Mutating a minibinder against a ribonuclease P protein

The binder covers a surface of helices, strands and loops on the ribonuclease P protein component from the Parcubacteria group. The patch is rich in arginine and lysine, with some hydrophobic side chains among them.

Target: MLKKTLRLSRADLDAFFRKRSKFAAGKLVSARFAENNLKYSRFAFVASFEDKQKKKGRAVLRNLLRRRISEIIRIMSENVKAGLDIVFFIKLKNQKAPAHEDLKEDILYVLSKSHLSRSIL

The starting binder, 83 residues in three helices: QSEFEDEADDVFAENYTELVIESAALKKANGGTLSDADIDGLVDKQAGYFRDEFADVTPEQKKAADAVLAEMIRHFRRYPADQ

Here is the predicted structure of the unmutated complex.
Amino acid sequence: MLKKTLRLSRADLDAFFRKRSKFAAGKLVSARFAENNLKYSRFAFVASFEDKQKKKGRAVLRNLLRRRISEIIRIMSENVKAGLDIVFFIKLKNQKAPAHEDLKEDILYVLSKSHLSRSIL
Amino acid sequence: QSEFEDEADDVFAENYTELVIESAALKKANGGTLSDADIDGLVDKQAGYFRDEFADVTPEQKKAADAVLAEMIRHFRRYPADQ
């Protein structure tokens, strides 16, 4: 799990949505990001389900995705530019988790494409 | 924090994001305004989805989830007025 200081709280998300943000999209995830006034970057992850009527297993799937994405961000966070609030979005189709390596590659792609990495990925 | 608290934060993030996106889309479709009825409708729909995620939890967890939902609604109702 990410350190608590690197996570956006509910109040931080409210503030984030009130700011103008930039956007980048990959195959599986997209990101919105905005400058903060801190010496480090903070992260959030938003999963949404395409079929609102299909409720079975959602909590399990959210927990799985949170664990996987938190680990990816933890590993990559030293290579992310400081001073940004970054929110990743994924829309889940057919109630299936994408493969871990596909998530990792796509998050790396989005960070590189948006010039959020400290080096070219 | 606990797995329940993480789940409540995830459900908050999902539903608040959808409220913001759908309100912006509806405002645009209406020519730049949202009526009180529009806002109430968006909130009622999203609160329903939120509550469904916590239908089968302990009474203590239900109380905590309801507090998170109340927070989401309070933030959202303030958000449309600020735009």
């Amino acid at each position: 799990m990410l350190k608590k200081t690197l996570r956006l709280s509910r109040a931080d998300l409210d503030a984030f949505f009130r700011k103008r943000s930039k956007f980048a999209a990959g195959k599986l995830v997209s990101a919105r990001f905005a400058e903060n006034n801190l010496k480090y970057s903070r992260f959030a992850f938003v999963a949404s389900f395409e079929d609102k009527q299909k409720k079975k297993g959602r909590a399990v799937l959210r927990n799985l995705l949170r664990r996987r994405i938190s680990e990816i961000i933890r590993i990559m966070s030293e290579n992310v530019k400081a001073g940004l609030d970054i929110v990743f979005f994924i829309k889940l189709k057919n109630q299936k988790a994408p493969a871990h390596e596909d998530l990792k590659e796509d998050i790396l792609y989005v960070l590189s494409k948006s010039h959020l990495s400290r080096s070219i990925l | 924090q606990s797995e329940f608290e993480d789940e409540a934060d995830d459900v908050f993030a999902e539903n608040y994001t959808e409220l913001v996106i759908e309100s912006a889309a509806l405002k645009k479709a209406n020519g730049g305004t949202l009526s009180d009825a529009d806002i109430d409708g968006l909130v009622d729909k999203q609160a329903g989805y939120f509550r469904d995620e916590f239908a089968d939890v302990t009474p203590e967890q239900k109380k905590a989830a309801d507090a998170v939902l109340a927070e989401m609604i309070r933030h959202f109702r303030r958000y449309p007025a600020d735009q």

Every structure and outcome here is predicted by computation, and none is measured. Each variant mutates the running best, initially the starting binder, and is compared with it.

1. D6E+F12L changes the binder's first helix, where D6 forms a salt bridge with target R7 and rests against R66, and F12 lies against target R10. The pair is strongly disfavored by the calculation. The binder shifts: E6 pairs with target K4, L12 still meets R10, and binder E7 and D10 lose salt bridges to target R62 and R66. Either mutation could be responsible.

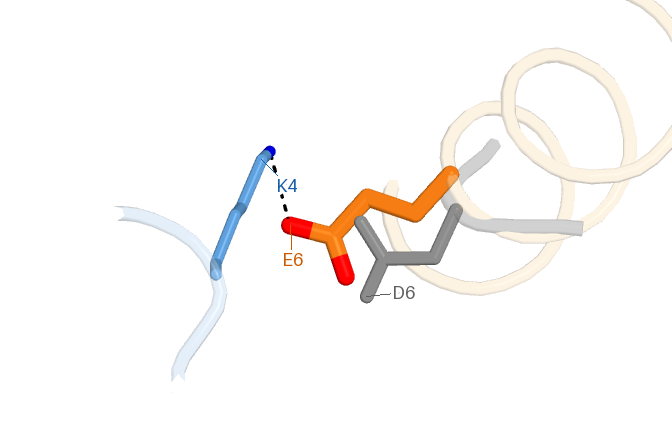
D6E near target K4, with the old binder overlaid on the new pose, the old side chain gray, the new one orange and target residues blue. Here and below, any dashes link polar atoms that lie close in one sampled model; only those that persist from model to model count as bonds in the text.

2. E53K+E71R replaces binder acids that pair with target arginines, E53 with R58 and R62, and E71 with R10. The calculation strongly disfavors it and cannot place the binder reliably. Charge repulsion is plausible, though the mutations cannot be separated here.

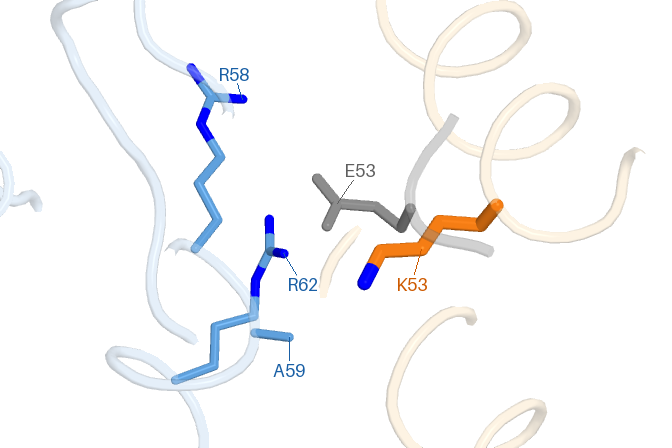
E53K with target R58, A59 and R62.

3. E14F swaps out a binder glutamate that sits against target A47 and S48, hydrogen-bonds to the F49 backbone, and pairs with K52 and R62. It is heavily disfavored, and no dependable binding mode emerges. A phenyl ring offers neither the charge nor the hydrogen bond, which probably explains the loss.

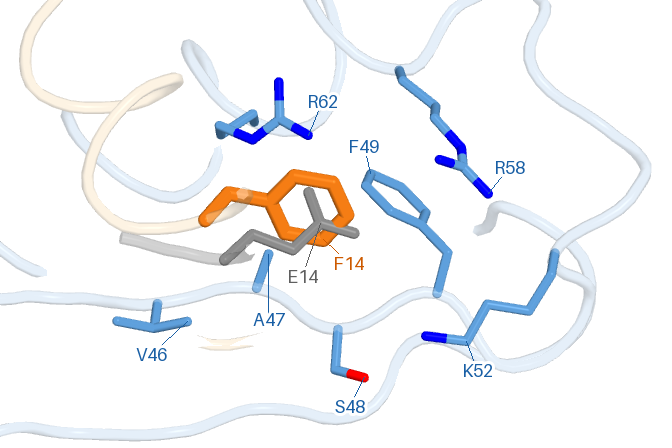
E14F with target A47, S48, F49, K52 and R62.

4. E71V alters the third-helix glutamate that leans on target R10 and balances its charge. The calculation disfavors the change. V71 makes no lasting contact, presumably because it is short and uncharged, and binder Y79 loses its hydrogen bond to the backbone of target F17.

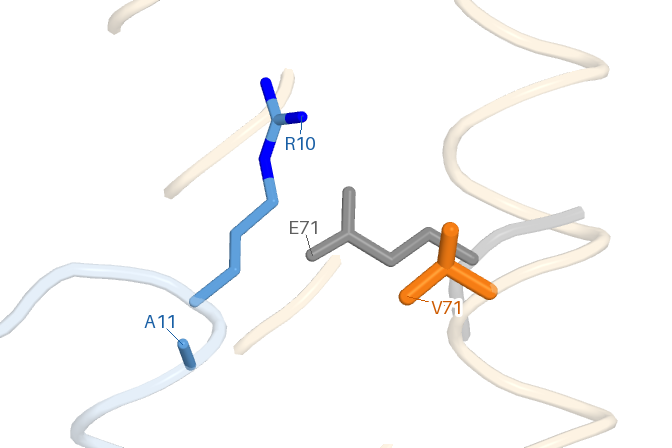
E71V with target R10 and A11.

5. E3Q neutralizes a residue near the binder's N-terminus that only grazes target N63. The calculation is indifferent, so the running best stays. Q3 has no persistent partner, suggesting that this peripheral charge contributes little.

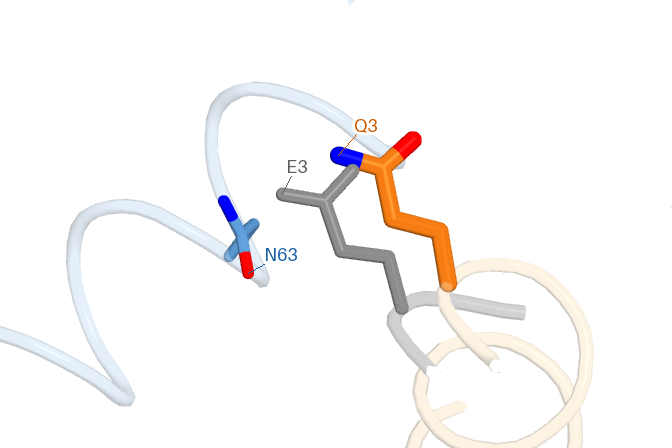
E3Q with target N63.

6. V11L enlarges a first-helix side chain that rests on target R62. It is disfavored. L11 keeps that contact, but binder E14 loses touch with target S48 and K52 while gaining packing on F49, and binder Y49 leaves K52. The extra bulk may disturb the fit around E14.

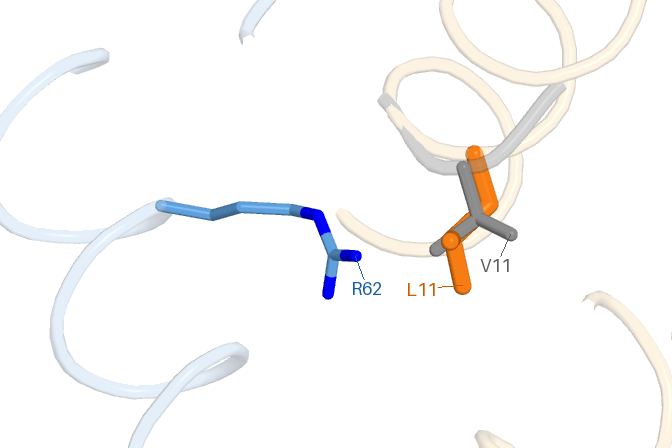
V11L with target R62.

7. N15L replaces a first-helix asparagine that has no consistent target contact. The calculation favors it, and it becomes the running best. L15 merely brushes target K52, while binder D52 trades its salt bridge with target K55 for a backbone hydrogen bond. The contacts explain little, though leucine's greater helix propensity may help.

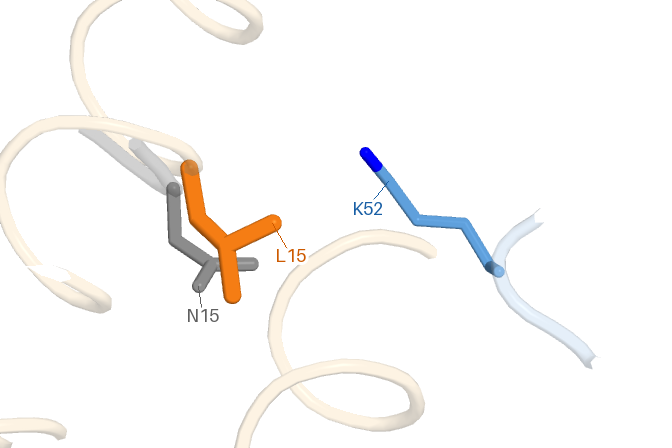
N15L with target K52.

8. F12L, now on its own, removes the binder's aromatic ring from target R10. This is strongly disfavored, with no reliable placement of the binder. A flat ring can support an arginine through broad packing and cation–π attraction, which leucine probably cannot reproduce.

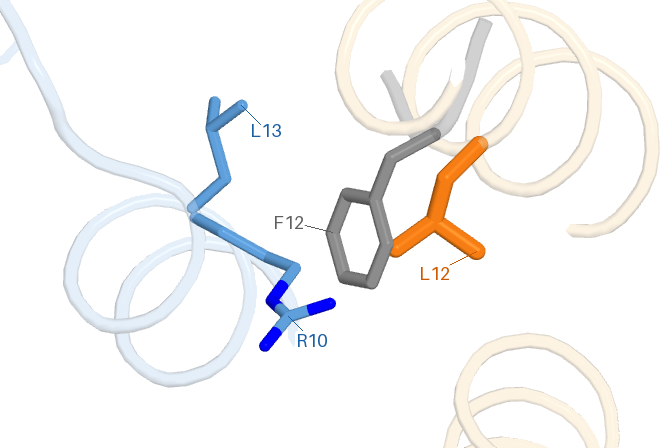
F12L with target R10 and L13.

9. H75R changes a third-helix histidine that touches and hydrogen-bonds to target D14, and also makes a backbone hydrogen bond with target R18. Favored by the calculation, it joins N15L in the running best. R75 keeps the R18 bond, forms a salt bridge with D14 and reaches target A11. A long cation seems well suited to this acidic spot on a largely basic surface.

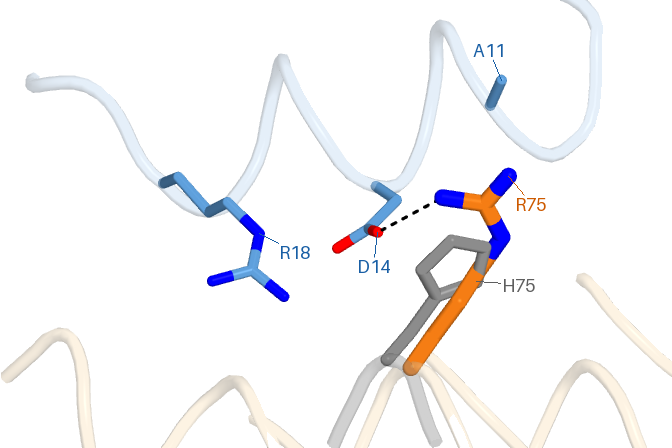
H75R with target A11, D14 and R18.

10. A8V adds bulk at a first-helix position with no regular target partner. It is neither favored nor disfavored, and is not kept. V8 also stays clear of the target, consistent with the unchanged outcome.

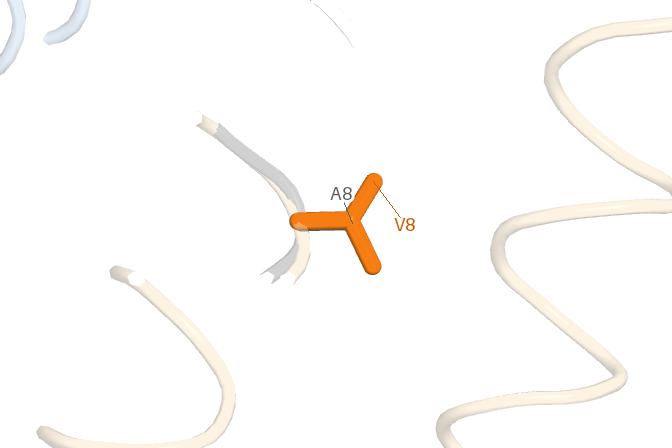
A8V, with no target residue close enough to draw.

11. E53Y puts a ring in place of the second-helix acid paired with target R58 and R62. The calculation sees about the same design, and the running best stands. Y53 lies against both arginines and hydrogen-bonds to R62, while binder E7 loses its salt bridge there. Aromatic packing can apparently substitute for charge at this position.

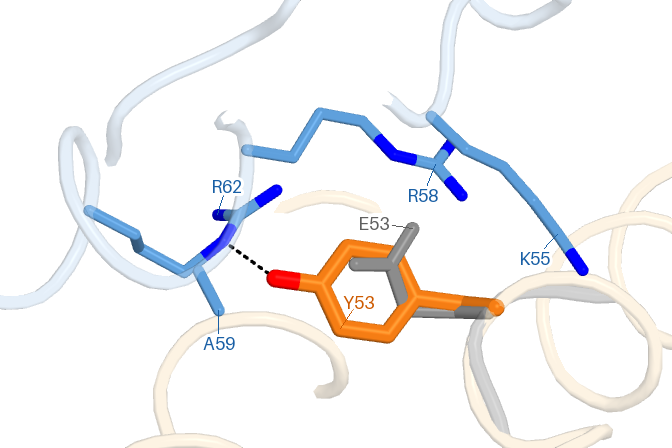
E53Y with target K55, R58, A59 and R62.

12. A13L+R75I changes binder A13, which skims target L13 and V46, and binder R75, which contacts target A11, D14 and R18. The calculation strongly disfavors the combination. The new leucine meets target L13, and I75 touches D14 without a salt bridge. Binder Y16 loses its hold on D14. Leaving that acid without these polar partners could be costly, but crowding by the leucine could also contribute.

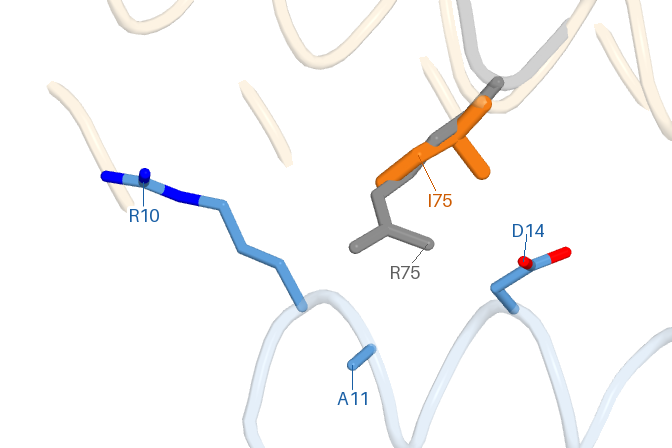
R75I with target R10, A11 and D14.

13. E71D shortens the binder acid that lies along target R10 and pairs with it. The result is about even, and E71 stays. D71 gives up the packing but keeps the salt bridge. Set beside E71V, this suggests that charge matters more than length.

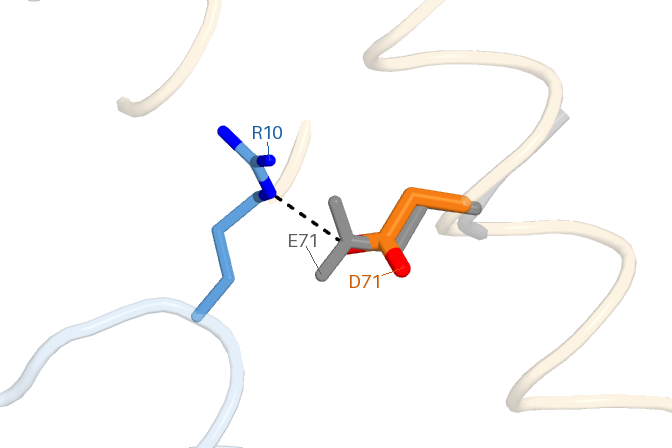
E71D with target R10.

14. E71R, this time alone, reverses the binder charge paired with target R10. It is strongly disfavored. R71 finds no stable partner, and binder V11 comes away from target R62. Repulsion from R10 would explain why arginine fares worse than neutral valine.

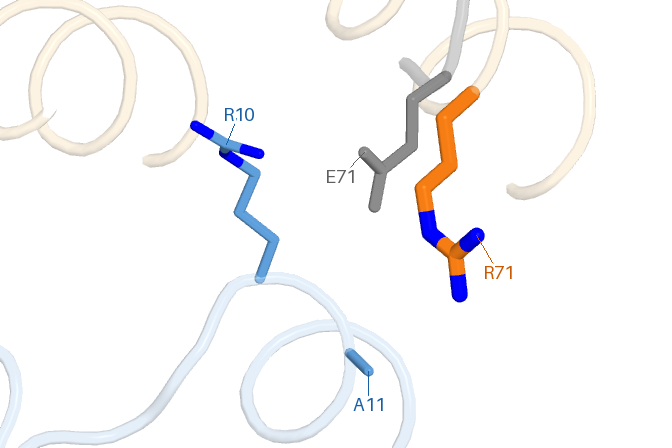
E71R with target R10 and A11.

15. F12L again takes the ring away from target R10, now in a binder carrying R75. The calculation strongly disfavors it, and the binder's position is uncertain. The added salt bridge to target D14 apparently cannot compensate.

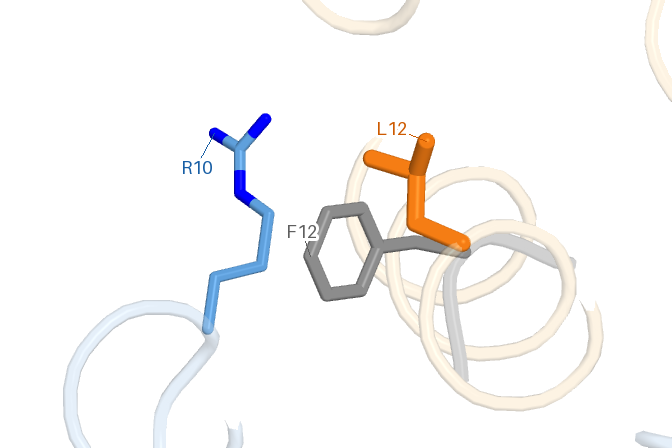
F12L with target R10.

16. P80V+A81K changes residues near the end of the binder's third helix, neither in steady contact with the target. The pair is favored and enters the running best. The new side chains also stay off the target, and binder D52, R75 and Y79 lose hydrogen bonds involving backbone atoms, so contacts do not explain the gain. Replacing proline might steady the helix, but neither mutation is tested alone.

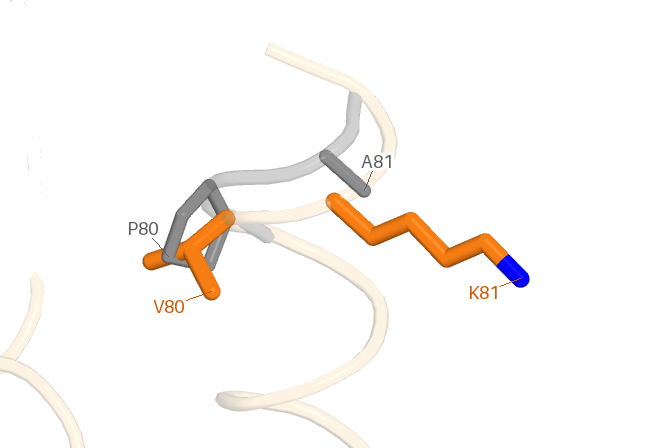
P80V+A81K, with no target residue close enough to draw.

17. F12V+E71M replaces the binder ring and acid that both contact target R10. The calculation heavily disfavors it and yields no trustworthy complex. Their shares of the loss are unknown, but removing the ring and removing the charge have each been costly separately.

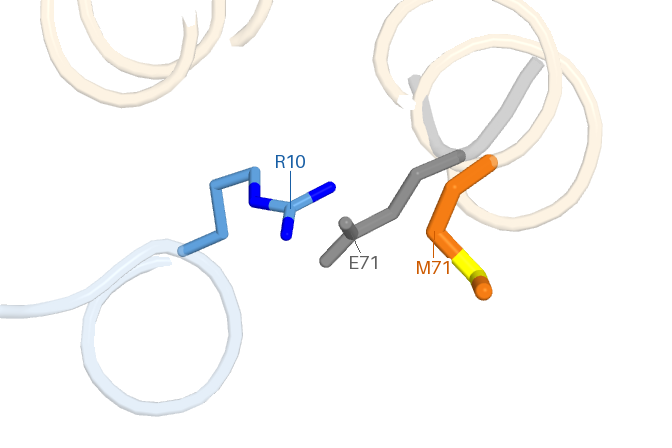
E71M with target R10.

18. F12L exchanges the ring against target R10 for leucine in the binder that now includes V80 and K81. It is strongly disfavored. L12 does touch R10, but binder E71 loses its packing and salt bridge there, and binder E14 loses its hydrogen bond to target F49. Phenylalanine may help position R10 for its other partners.

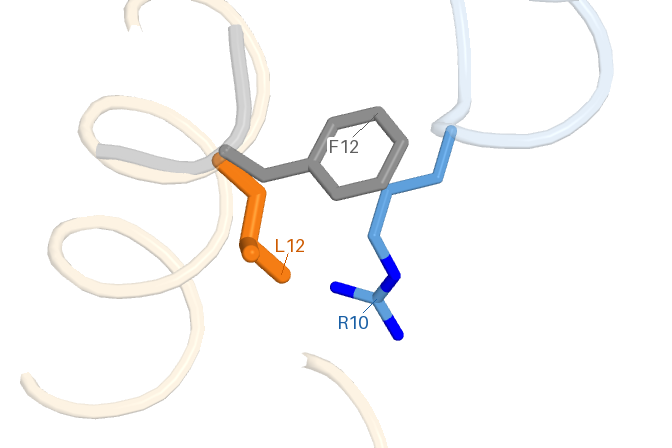
F12L with target R10.

The overall best carries N15L+H75R+P80V+A81K and is strongly favored over the start by the calculation, with a confidently predicted interface.

Final binder: QSEFEDEADDVFAELYTELVIESAALKKANGGTLSDADIDGLVDKQAGYFRDEFADVTPEQKKAADAVLAEMIRRFRRYVKDQ

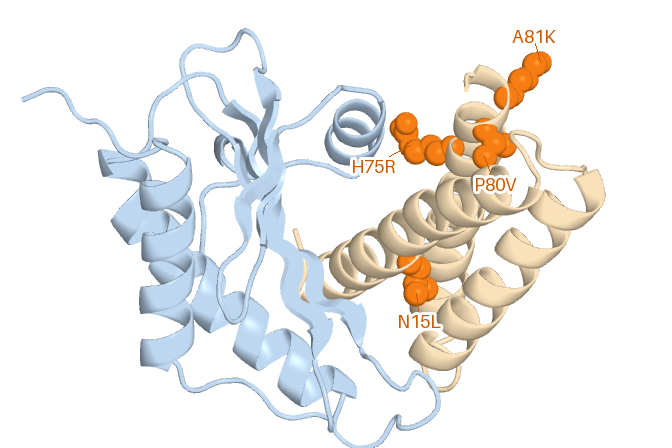
The final complex, with the target pale blue, the binder pale orange and side chains that differ from the start as orange spheres.

So what does this target want? The predictions favor surrounding target R10 with an aromatic ring at binder position 12 and an acid, glutamate or aspartate, at 71. They favor glutamate over phenylalanine at binder position 14, where it meets the target's F49 backbone, K52 and R62, and arginine at 75, opposite target D14. Binder position 53 accepts glutamate or tyrosine against target R58 and R62. Leucine at 15 and the V80 and K81 pair are also favored, for less certain reasons.

The rest of the modelled interface is not probed individually. Binder D6, D9, D10, E18 and D82 pair with basic target residues, while binder Y16, T17, V20 and Y79 gather around target F17.

On the binder, the predictions argue against an aliphatic replacement for F12, enlarging V11 to leucine, stripping the charge from E14 or E71, and especially placing a positive side chain at 71, facing target R10.